The target is the insertion element IS150 protein InsJ-like helix-turn-helix domain-containing protein from Phyllobacteriaceae.

Target sequence, possibly one domain of the protein: MPNQKPLTLKQAAGIAGVSPDTVARWCKRYGIGKQLHTKAPWRVDPDGLAIVAAGDAAALKEYGGSNQ

Starting nanobody, numbered sequentially like the target: QVQLQESGGGLVQAGGSLRLSCTASGRTFSVHPMGWFRQAPGKDREFVAAINIFGETLDNAGSVKGRFTISRDNAKNTVYLQMNSLKPEDTAVYYCAAEKLPLGGPPELEYYWGQGTQVTVSS

Computed backbone of the complex, before any changes:
């Protein structure tokens, strides 16, 4: 199955109904997005975004083990 | 629900070192970002350090940078605060905190809190 295209912070924020700063905080805390370096744009994984936004601890535990 | 218990506090001379531990109940410790806060007498509780779910340091308060290191061991449900080069100004009750998972994207961070452990640094 092809992977979904990564989201920008703005796109992810729109999908999750939160601010871009909130999405950035989630990326740092839960690893659902990555930067190439500290000033690069965030690339947010849509699957990780959905898991964190739902607060699904079991899914998040499995996500963290699979998507380094 | 996460229940947290700190240990390792005590009396130490300035320049000394101390390691705090915080053990957590529950099967989901590994999905919670963790932090340490402190409260000195007559002051508000202040942030000390935070760590993400992968064991990477998120941040440290400026007053403790280079001296304090947060770490975690998910297999033991434990987060640590290594405190080196202690100063009398570090005297406080230290609290372990676990960040609650977002549910519908809350606007503020919410925490589960430990009971606190006293650290006293004498000159």
């Amino acid at each position: 199955m092809p992977n979904q295209k990564p989201l920008t912070l703005k796109q992810a924020a729109g999908i999750a109904g939160v601010s871009p700063d909130t999405v950035a905080r989630w990326c740092k805390r839960y690893g659902i997005g990555k930067q190439l370096h500290t000033k690069a744009p965030w690339r947010v994984d849509p699957d990780g975004l959905a898991i964190v936004a739902a607060g699904d601890a079991a899914a998040l535990k499995e996500y963290g083990g699979s998507n380094q | 629900q996460v229940q947290l218990q700190e240990s390792g506090g005590g009396l130490v001379q300035a320049g000394g070192s101390l390691r705090l531990s915080c053990t957590a109940s529950g099967r989901t410790f590994s999905v919670h970002p963790m932090g340490w806060f402190r409260q000195a007498p007559g002051k508000d509780r202040e942030f000390v350090a935070a760590i993400n779910i992968f064991g990477e340091t998120l941040d440290n308060a400026g007053s403790v940078k280079g001296r304090f290191t947060i770490s975690r061991d998910n297999a033991k449900n434990t987060v640590y605060l290594q405190m080196n080069s202690l100063k009398p100004e570090d005297t406080a009750v230290y609290y372990c905190a676990a960040e609650k998972l977002p549910l519908g994207g809350p606007p503020e961070l919410e925490y589960y809190w430990g009971q606190g452990t006293q650290v006293t640094v004498s000159s």

Every structure here is computed, and every effect on binding is a judgment drawn from the predicted interface rather than a measurement.

Binder L58, in CDR2, rests against target K28 and R29. Is the L58E mutant a poorer binder than the starting design, our initial reference? Yes, it is predicted to be far poorer, and L58 stays. The mutant cannot be placed reliably on the target. Glutamate looks like a natural partner for two basic residues, but lysine and arginine also have long nonpolar stems, which leucine may cover better.

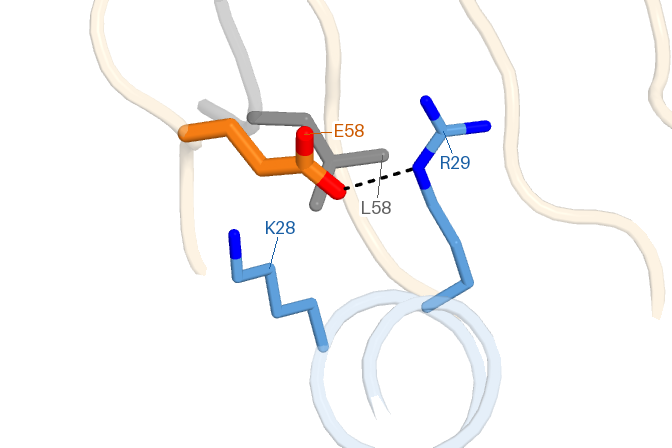
L58E beside target K28 and R29, with the old side chain in gray, the new one in orange and target residues in blue. Throughout, dashed lines are the polar contacts of just the one model drawn; a bond that most other predictions lack is treated as absent in the text.

Could F54S, which replaces a CDR2 ring lying against target Y30 and G31, weaken the interaction? Yes, the predicted weakening is large, and the reference is unchanged. No dependable binding arrangement emerges. Serine is small and polar, so the likely cost is the loss of nonpolar surface at this point in the loop.

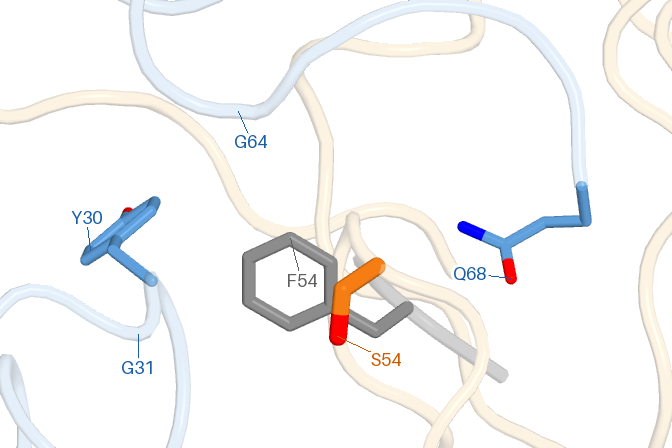
F54S with target Y30, G31, G64 and Q68.

Binder V31, in CDR1, sits against target A57, L60 and K61, while binder L58 covers target K28 and R29. If the reference acquires V31W+L58Y, which way does binding move? Sharply downward, by prediction, so both mutations are dropped. The modelled complex is too uncertain to read. Either aromatic ring could crowd a site that suits a smaller side chain, and their effects cannot be separated.

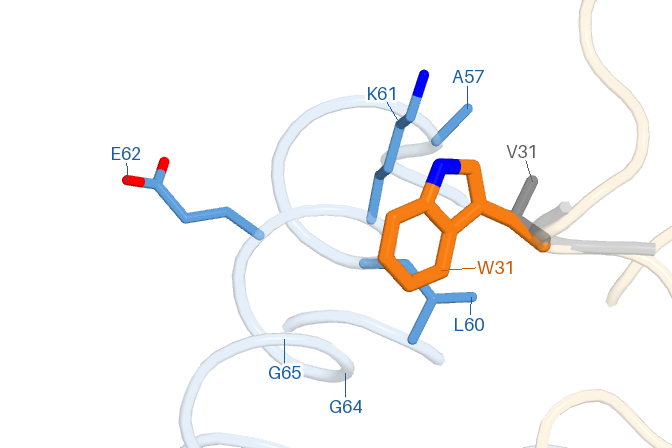
V31W, laid onto the earlier design's pose, near target A57, L60 and K61.

Is the F54L mutant, with leucine replacing the binder ring that contacts target Y30 and G31, a poorer binder than the reference? No, it is predicted to be a better one, and it becomes the reference. L54 only grazes target G31, and binder G104 loses its backbone hydrogen bond with target A53, so the contacts do not explain the gain. Set beside F54S, the result suggests that the position needs hydrophobic character but can do without a ring.

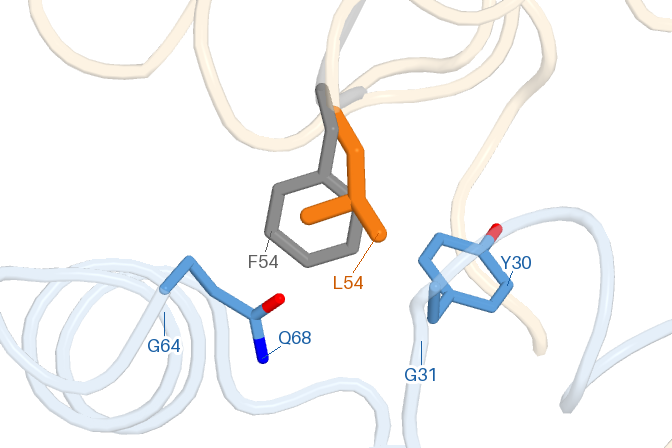
F54L with target Y30, G31, G64 and Q68.

Could V31T, at the binder valine nestled against target A57, L60 and K61, weaken the interaction? Yes, it is expected to weaken it greatly, and V31 is kept. The mutant finds no convincing position on the target. Threonine has nearly the shape of valine but trades a methyl for a hydroxyl, which is probably costly to bury against this largely nonpolar patch.

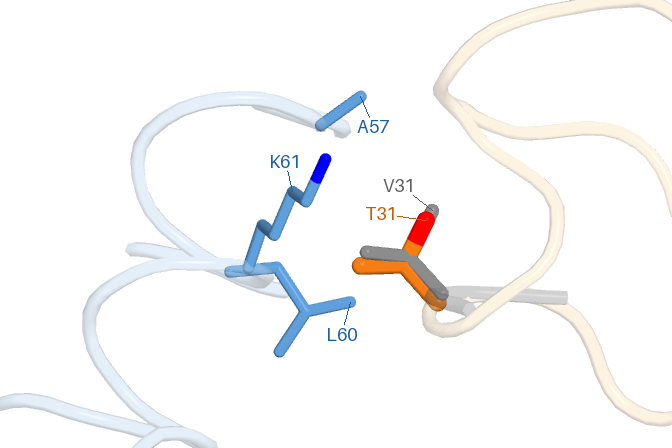
V31T, laid onto the earlier design's pose, with target A57, L60 and K61.

Binder P107, in CDR3, has no consistent contact with the target. Where does binding go if the reference takes on P107E? Probably nowhere: the prediction stays about flat, and the reference keeps proline. Yet E107 lies against target V18 and T22, hydrogen bonds to target S19 (backbone included) and T22, and uses its own backbone to bond to target R25. Binder L109 also picks up contact with R25. The price of stripping water from a carboxylate, or of loosening the loop, may cancel these additions.

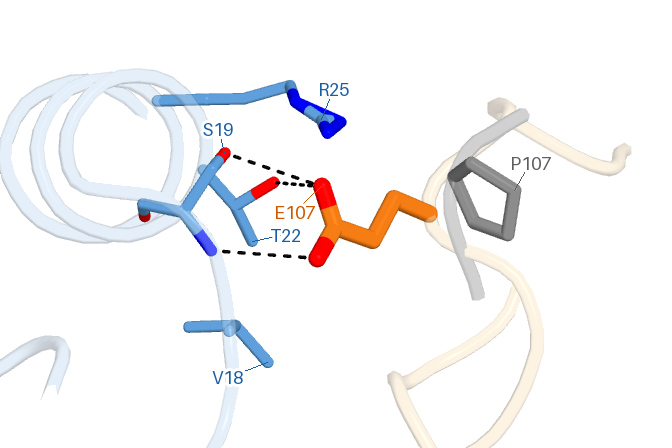
P107E with target V18, S19, T22 and R25.

Binder L58 leans on target K28 and R29, and binder L101, in CDR3, on target Y30, G55 and A57. Is the L58K+L101F mutant a poorer binder than the reference? Yes, a much poorer one in the prediction, and neither mutation is kept. Its placement is too doubtful to assign contacts. Lysine may be repelled by the two basic target residues, and phenylalanine may be too bulky for its site, but either could account for the loss.

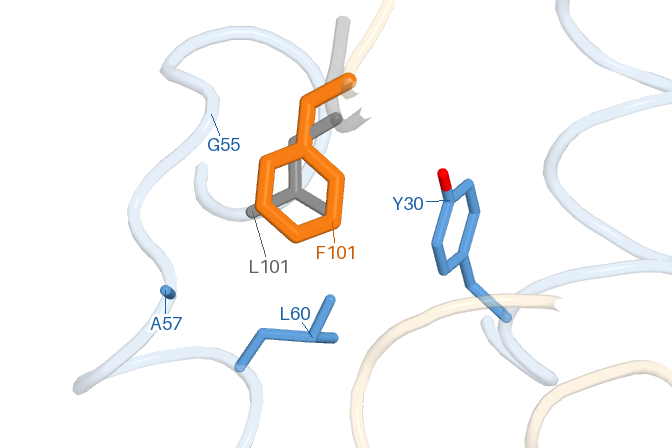
L101F, laid onto the earlier design's pose, with target Y30, G55, A57 and L60.

Could L54N weaken the interaction, given that binder L54 only brushes target G31? Yes, computed binding falls steeply, and leucine stays. No trustworthy complex is obtained. Asparagine is close to leucine in size but polar, so this result, like the one for serine, points to a need for hydrophobicity, perhaps to support the shape of CDR2.

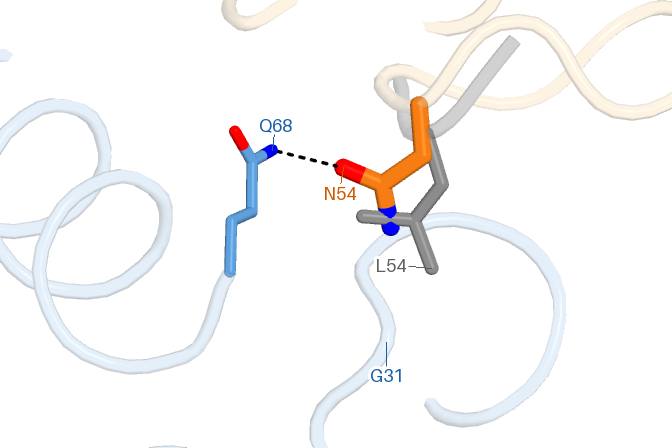
L54N with target G31 and Q68.

Binder P102, in CDR3, fits against target W26, Y30 and V52 and shares a backbone hydrogen bond with target G55. In which direction would P102V move binding? Downward, according to the prediction, so P102 is retained. V102 holds no steady contact, although binder L54 now settles against target G31 and binder L103 against target G55. Proline probably does two jobs that valine cannot: its ring nests against the aromatic side chains, and its restricted backbone lines up the hydrogen bond.

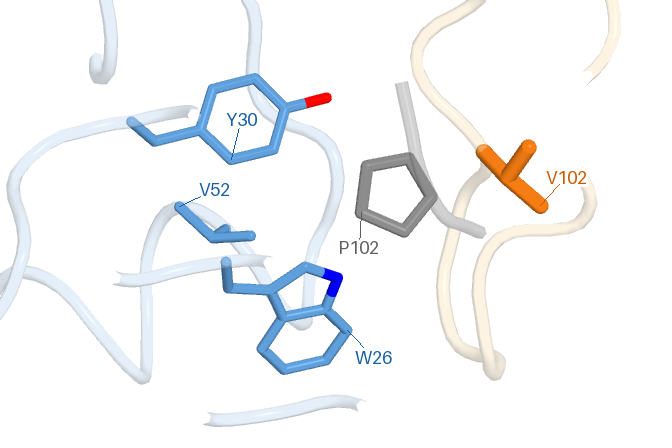
P102V with target W26, Y30 and V52.

In CDR2, binder I53 touches target Y30 and forms a backbone hydrogen bond with target R29, while binder L58 meets target K28 and R29. Is the I53Y+L58I mutant a poorer binder than the reference? Yes, it is computed to be far poorer and is set aside. I58 keeps the same partners. Y53 reaches target Y30, L60 and G64 and hydrogen bonds to the backbones of the latter two, and binder L54 also meets G64. However, the backbone bond to R29 disappears, as do the bond from binder R27 to target K61 and the contacts of binder L101 and P102 with target G55. The larger tyrosine may push the binder out of register, though a contribution from L58I cannot be excluded.

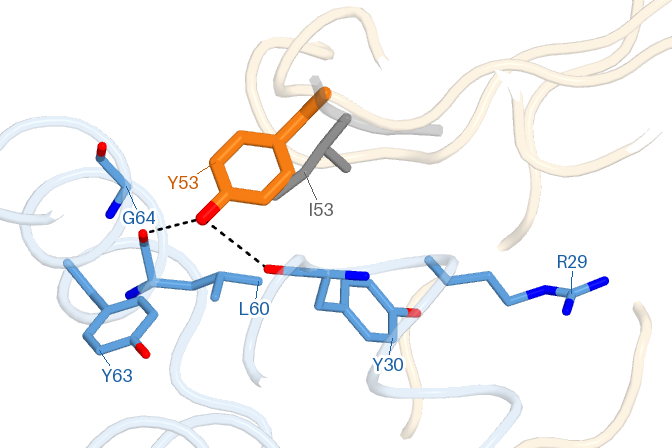
I53Y with target R29, Y30, L60, Y63 and G64.

In CDR3, binder L101 covers target Y30, G55 and A57, and binder G105 skims target V18 and W26. Could L101P+G105P weaken the interaction? Yes, weaker binding is predicted, and the reference stands. P101 only grazes target Y30, and P105 target V18. Binder L103 gains contact with target G55, but binder P102 loses its hydrogen bond there, and binder T28 leaves target A57. Lost leucine packing and a backbone constrained by two more prolines are both plausible causes.

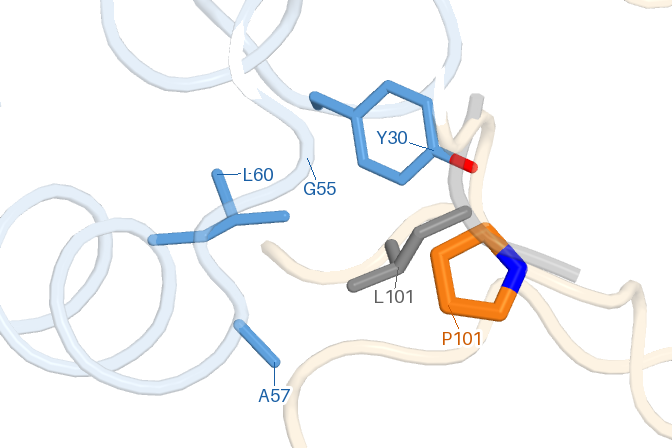
L101P with target Y30, G55, A57 and L60.

Suppose the reference acquires V31L, at the CDR1 position that contacts target A57, L60 and K61. Which way does binding move? Far downward in the prediction, so valine remains. The mutant has no well-defined fit to the target. Leucine is hydrophobic too, but it is longer and branches farther from the backbone. Together with V31T, this suggests that the site selects for both compact shape and nonpolar character.

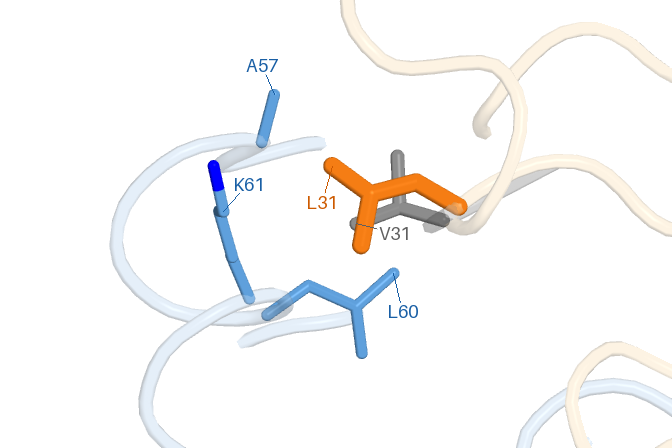
V31L with target A57, L60 and K61.

Binder R27, in CDR1, hydrogen bonds through its backbone to target K61, and binder G105 lightly touches target V18 and W26. Is the R27Y+G105W mutant a poorer binder than the reference? Yes, it is modelled as poorer and is not carried forward. W105 lies against target G17, but Y27 makes no lasting contact. Binder T28 loses target A57, and binder P102 loses its bond to target G55. Both mutants that replace G105 share those two losses, hinting that glycine helps the binder seat itself, although neither tests that position alone.

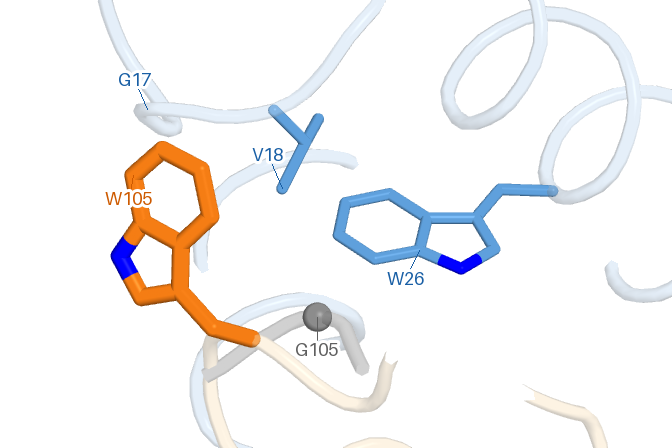
G105W with target G17, V18 and W26.

Could P33T, which replaces a CDR1 proline pressed against target R29 and Y30, weaken the interaction? Yes, the expected loss is severe, and P33 stays. The binding geometry becomes uncertain. Threonine adds a hydroxyl and frees the backbone, so it probably gives up both the snug nonpolar contact and the rigidity that proline supplies.

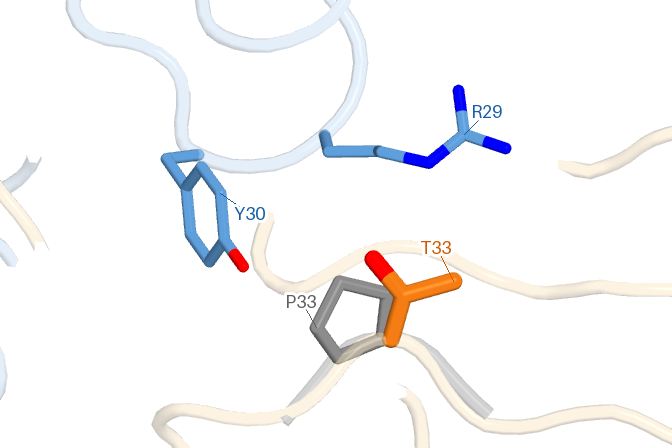
P33T, laid onto the earlier design's pose, with target R29 and Y30.

If the reference acquires P107D, at the CDR3 proline with no steady target partner, where does binding go? It is predicted to stay about level, and the mutation is not adopted. D107 hydrogen bonds to target T22 and, through its backbone, to target R25. It lacks the contacts that the longer glutamate makes with target V18 and S19. Both acids seem to be tolerated, with new polar bonds that roughly repay their cost.

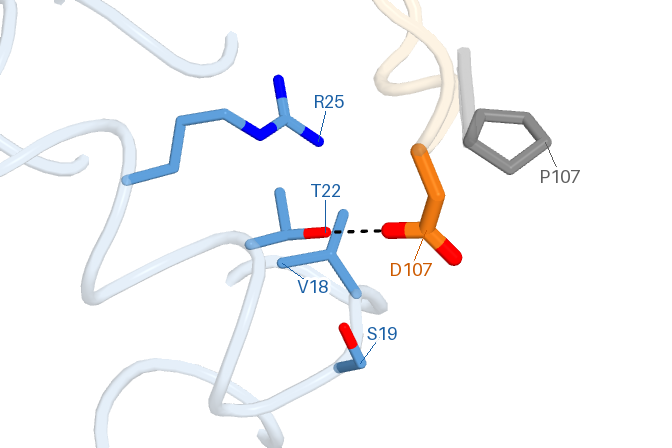
P107D with target V18, S19, T22 and R25.

Binder G104, in CDR3, makes only glancing contact with target A53. Is the G104R mutant a poorer binder than the reference? No, it is predicted to be about equivalent, and the reference keeps glycine. R104 likewise just brushes A53. The position appears to have room for a large side chain, but a flexible, charged one may find little to hold among the nonpolar residues nearby.

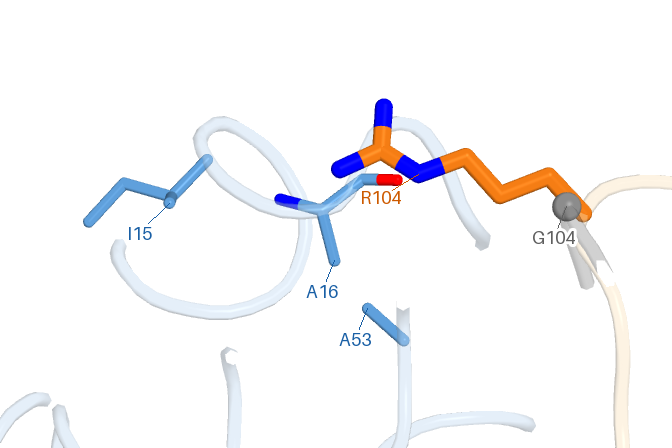
G104R with target I15, A16 and A53.

Could L54K, at the binder leucine that skims target G31, weaken the interaction? Yes, by a wide margin in the prediction, so L54 is retained. K54 lies against target G31 and hydrogen bonds to the backbone of target N67, so its contacts do not account for the decline. The result does match those for serine and asparagine: every polar replacement tried here fares badly.

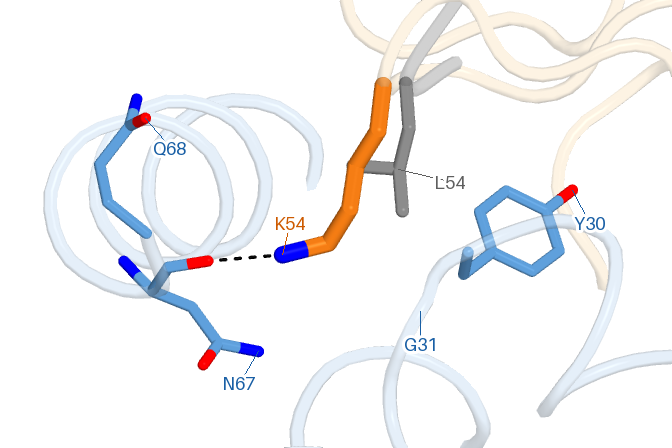
L54K with target Y30, G31, N67 and Q68.

Neither P106 nor P107 in the binder's CDR3 holds a steady contact with the target. Which way would P106R+P107E move binding? Upward, the prediction says, and this mutant becomes the reference. E107 makes the same contacts as in the single mutant, resting on target V18 and T22 and hydrogen bonding to target S19, T22 and R25. R106 merely grazes target W26. Since P107E alone is neutral, P106R seems to matter, perhaps because removing the second proline lets the loop engage with less strain. P106R is not tested alone, so whether the gain also needs E107 remains open.

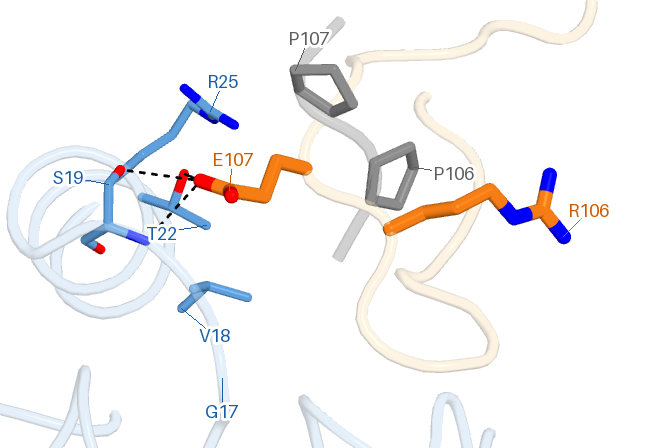
P106R+P107E with target G17, V18, S19, T22 and R25.

Is the G104Y mutant, which replaces the binder glycine lightly touching target A53, a poorer binder than the reference? No, it is predicted to bind better, and it becomes the reference. Y104 lies against target A16, A53 and A54 and restores the backbone hydrogen bond with A53. Binder G105 gains a backbone bond with target A16, while binder E107 shifts its packing from target T22 to S19. Unlike arginine, tyrosine offers a broad, rigid ring, which probably suits the shallow alanine surface and steadies the neighboring backbone.

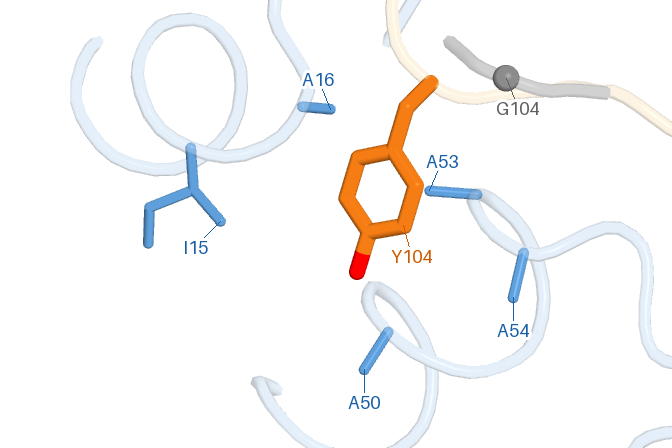
G104Y, with the old binder laid onto the new pose, among target I15, A16, A50, A53 and A54.

The best design overall carries F54L+G104Y+P106R+P107E. Its interface is modelled with confidence, and it is predicted to bind far better than the starting nanobody.

Final sequence: QVQLQESGGGLVQAGGSLRLSCTASGRTFSVHPMGWFRQAPGKDREFVAAINILGETLDNAGSVKGRFTISRDNAKNTVYLQMNSLKPEDTAVYYCAAEKLPLYGREELEYYWGQGTQVTVSS

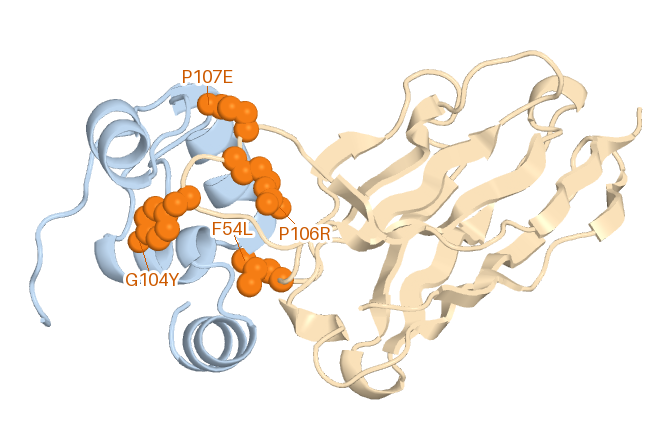
The whole final complex, with the target in pale blue, the binder in pale orange and the side chains that differ from the start as orange spheres.

The predictions favor a binder that surrounds target R29 and Y30 with compact, nonpolar side chains. Binder P33, I53, L58, L101 and P102 form this core, supported by binder N52, which hydrogen bonds to the backbone of target K28, and binder E99, which forms a salt bridge with target R29. Single mutations support keeping proline at 33 and 102, leucine at 58, and valine at 31 against target A57, L60 and K61. The evidence for I53 and L101 comes only from double mutants, and N52 and E99 are untested. Binder position 54 favors a hydrophobic residue despite its slight contact, with leucine ahead of phenylalanine.

The predicted room for added contact lies in CDR3. Tyrosine at 104 covers the target's alanine patch, glycine at 105 supplies a backbone hydrogen bond, and glutamate at 107 engages target S19 and T22, with a benefit seen only alongside arginine at 106.

The predictions disfavor polar residues at binder position 54, a larger or more polar residue at 31, and trading the leucine at 58 for an apparently complementary charge. They also argue for protecting the backbone hydrogen bond between binder position 102 and target G55, which is missing in several mutants with weaker computed binding. New contacts tend to help only when the existing core stays in place.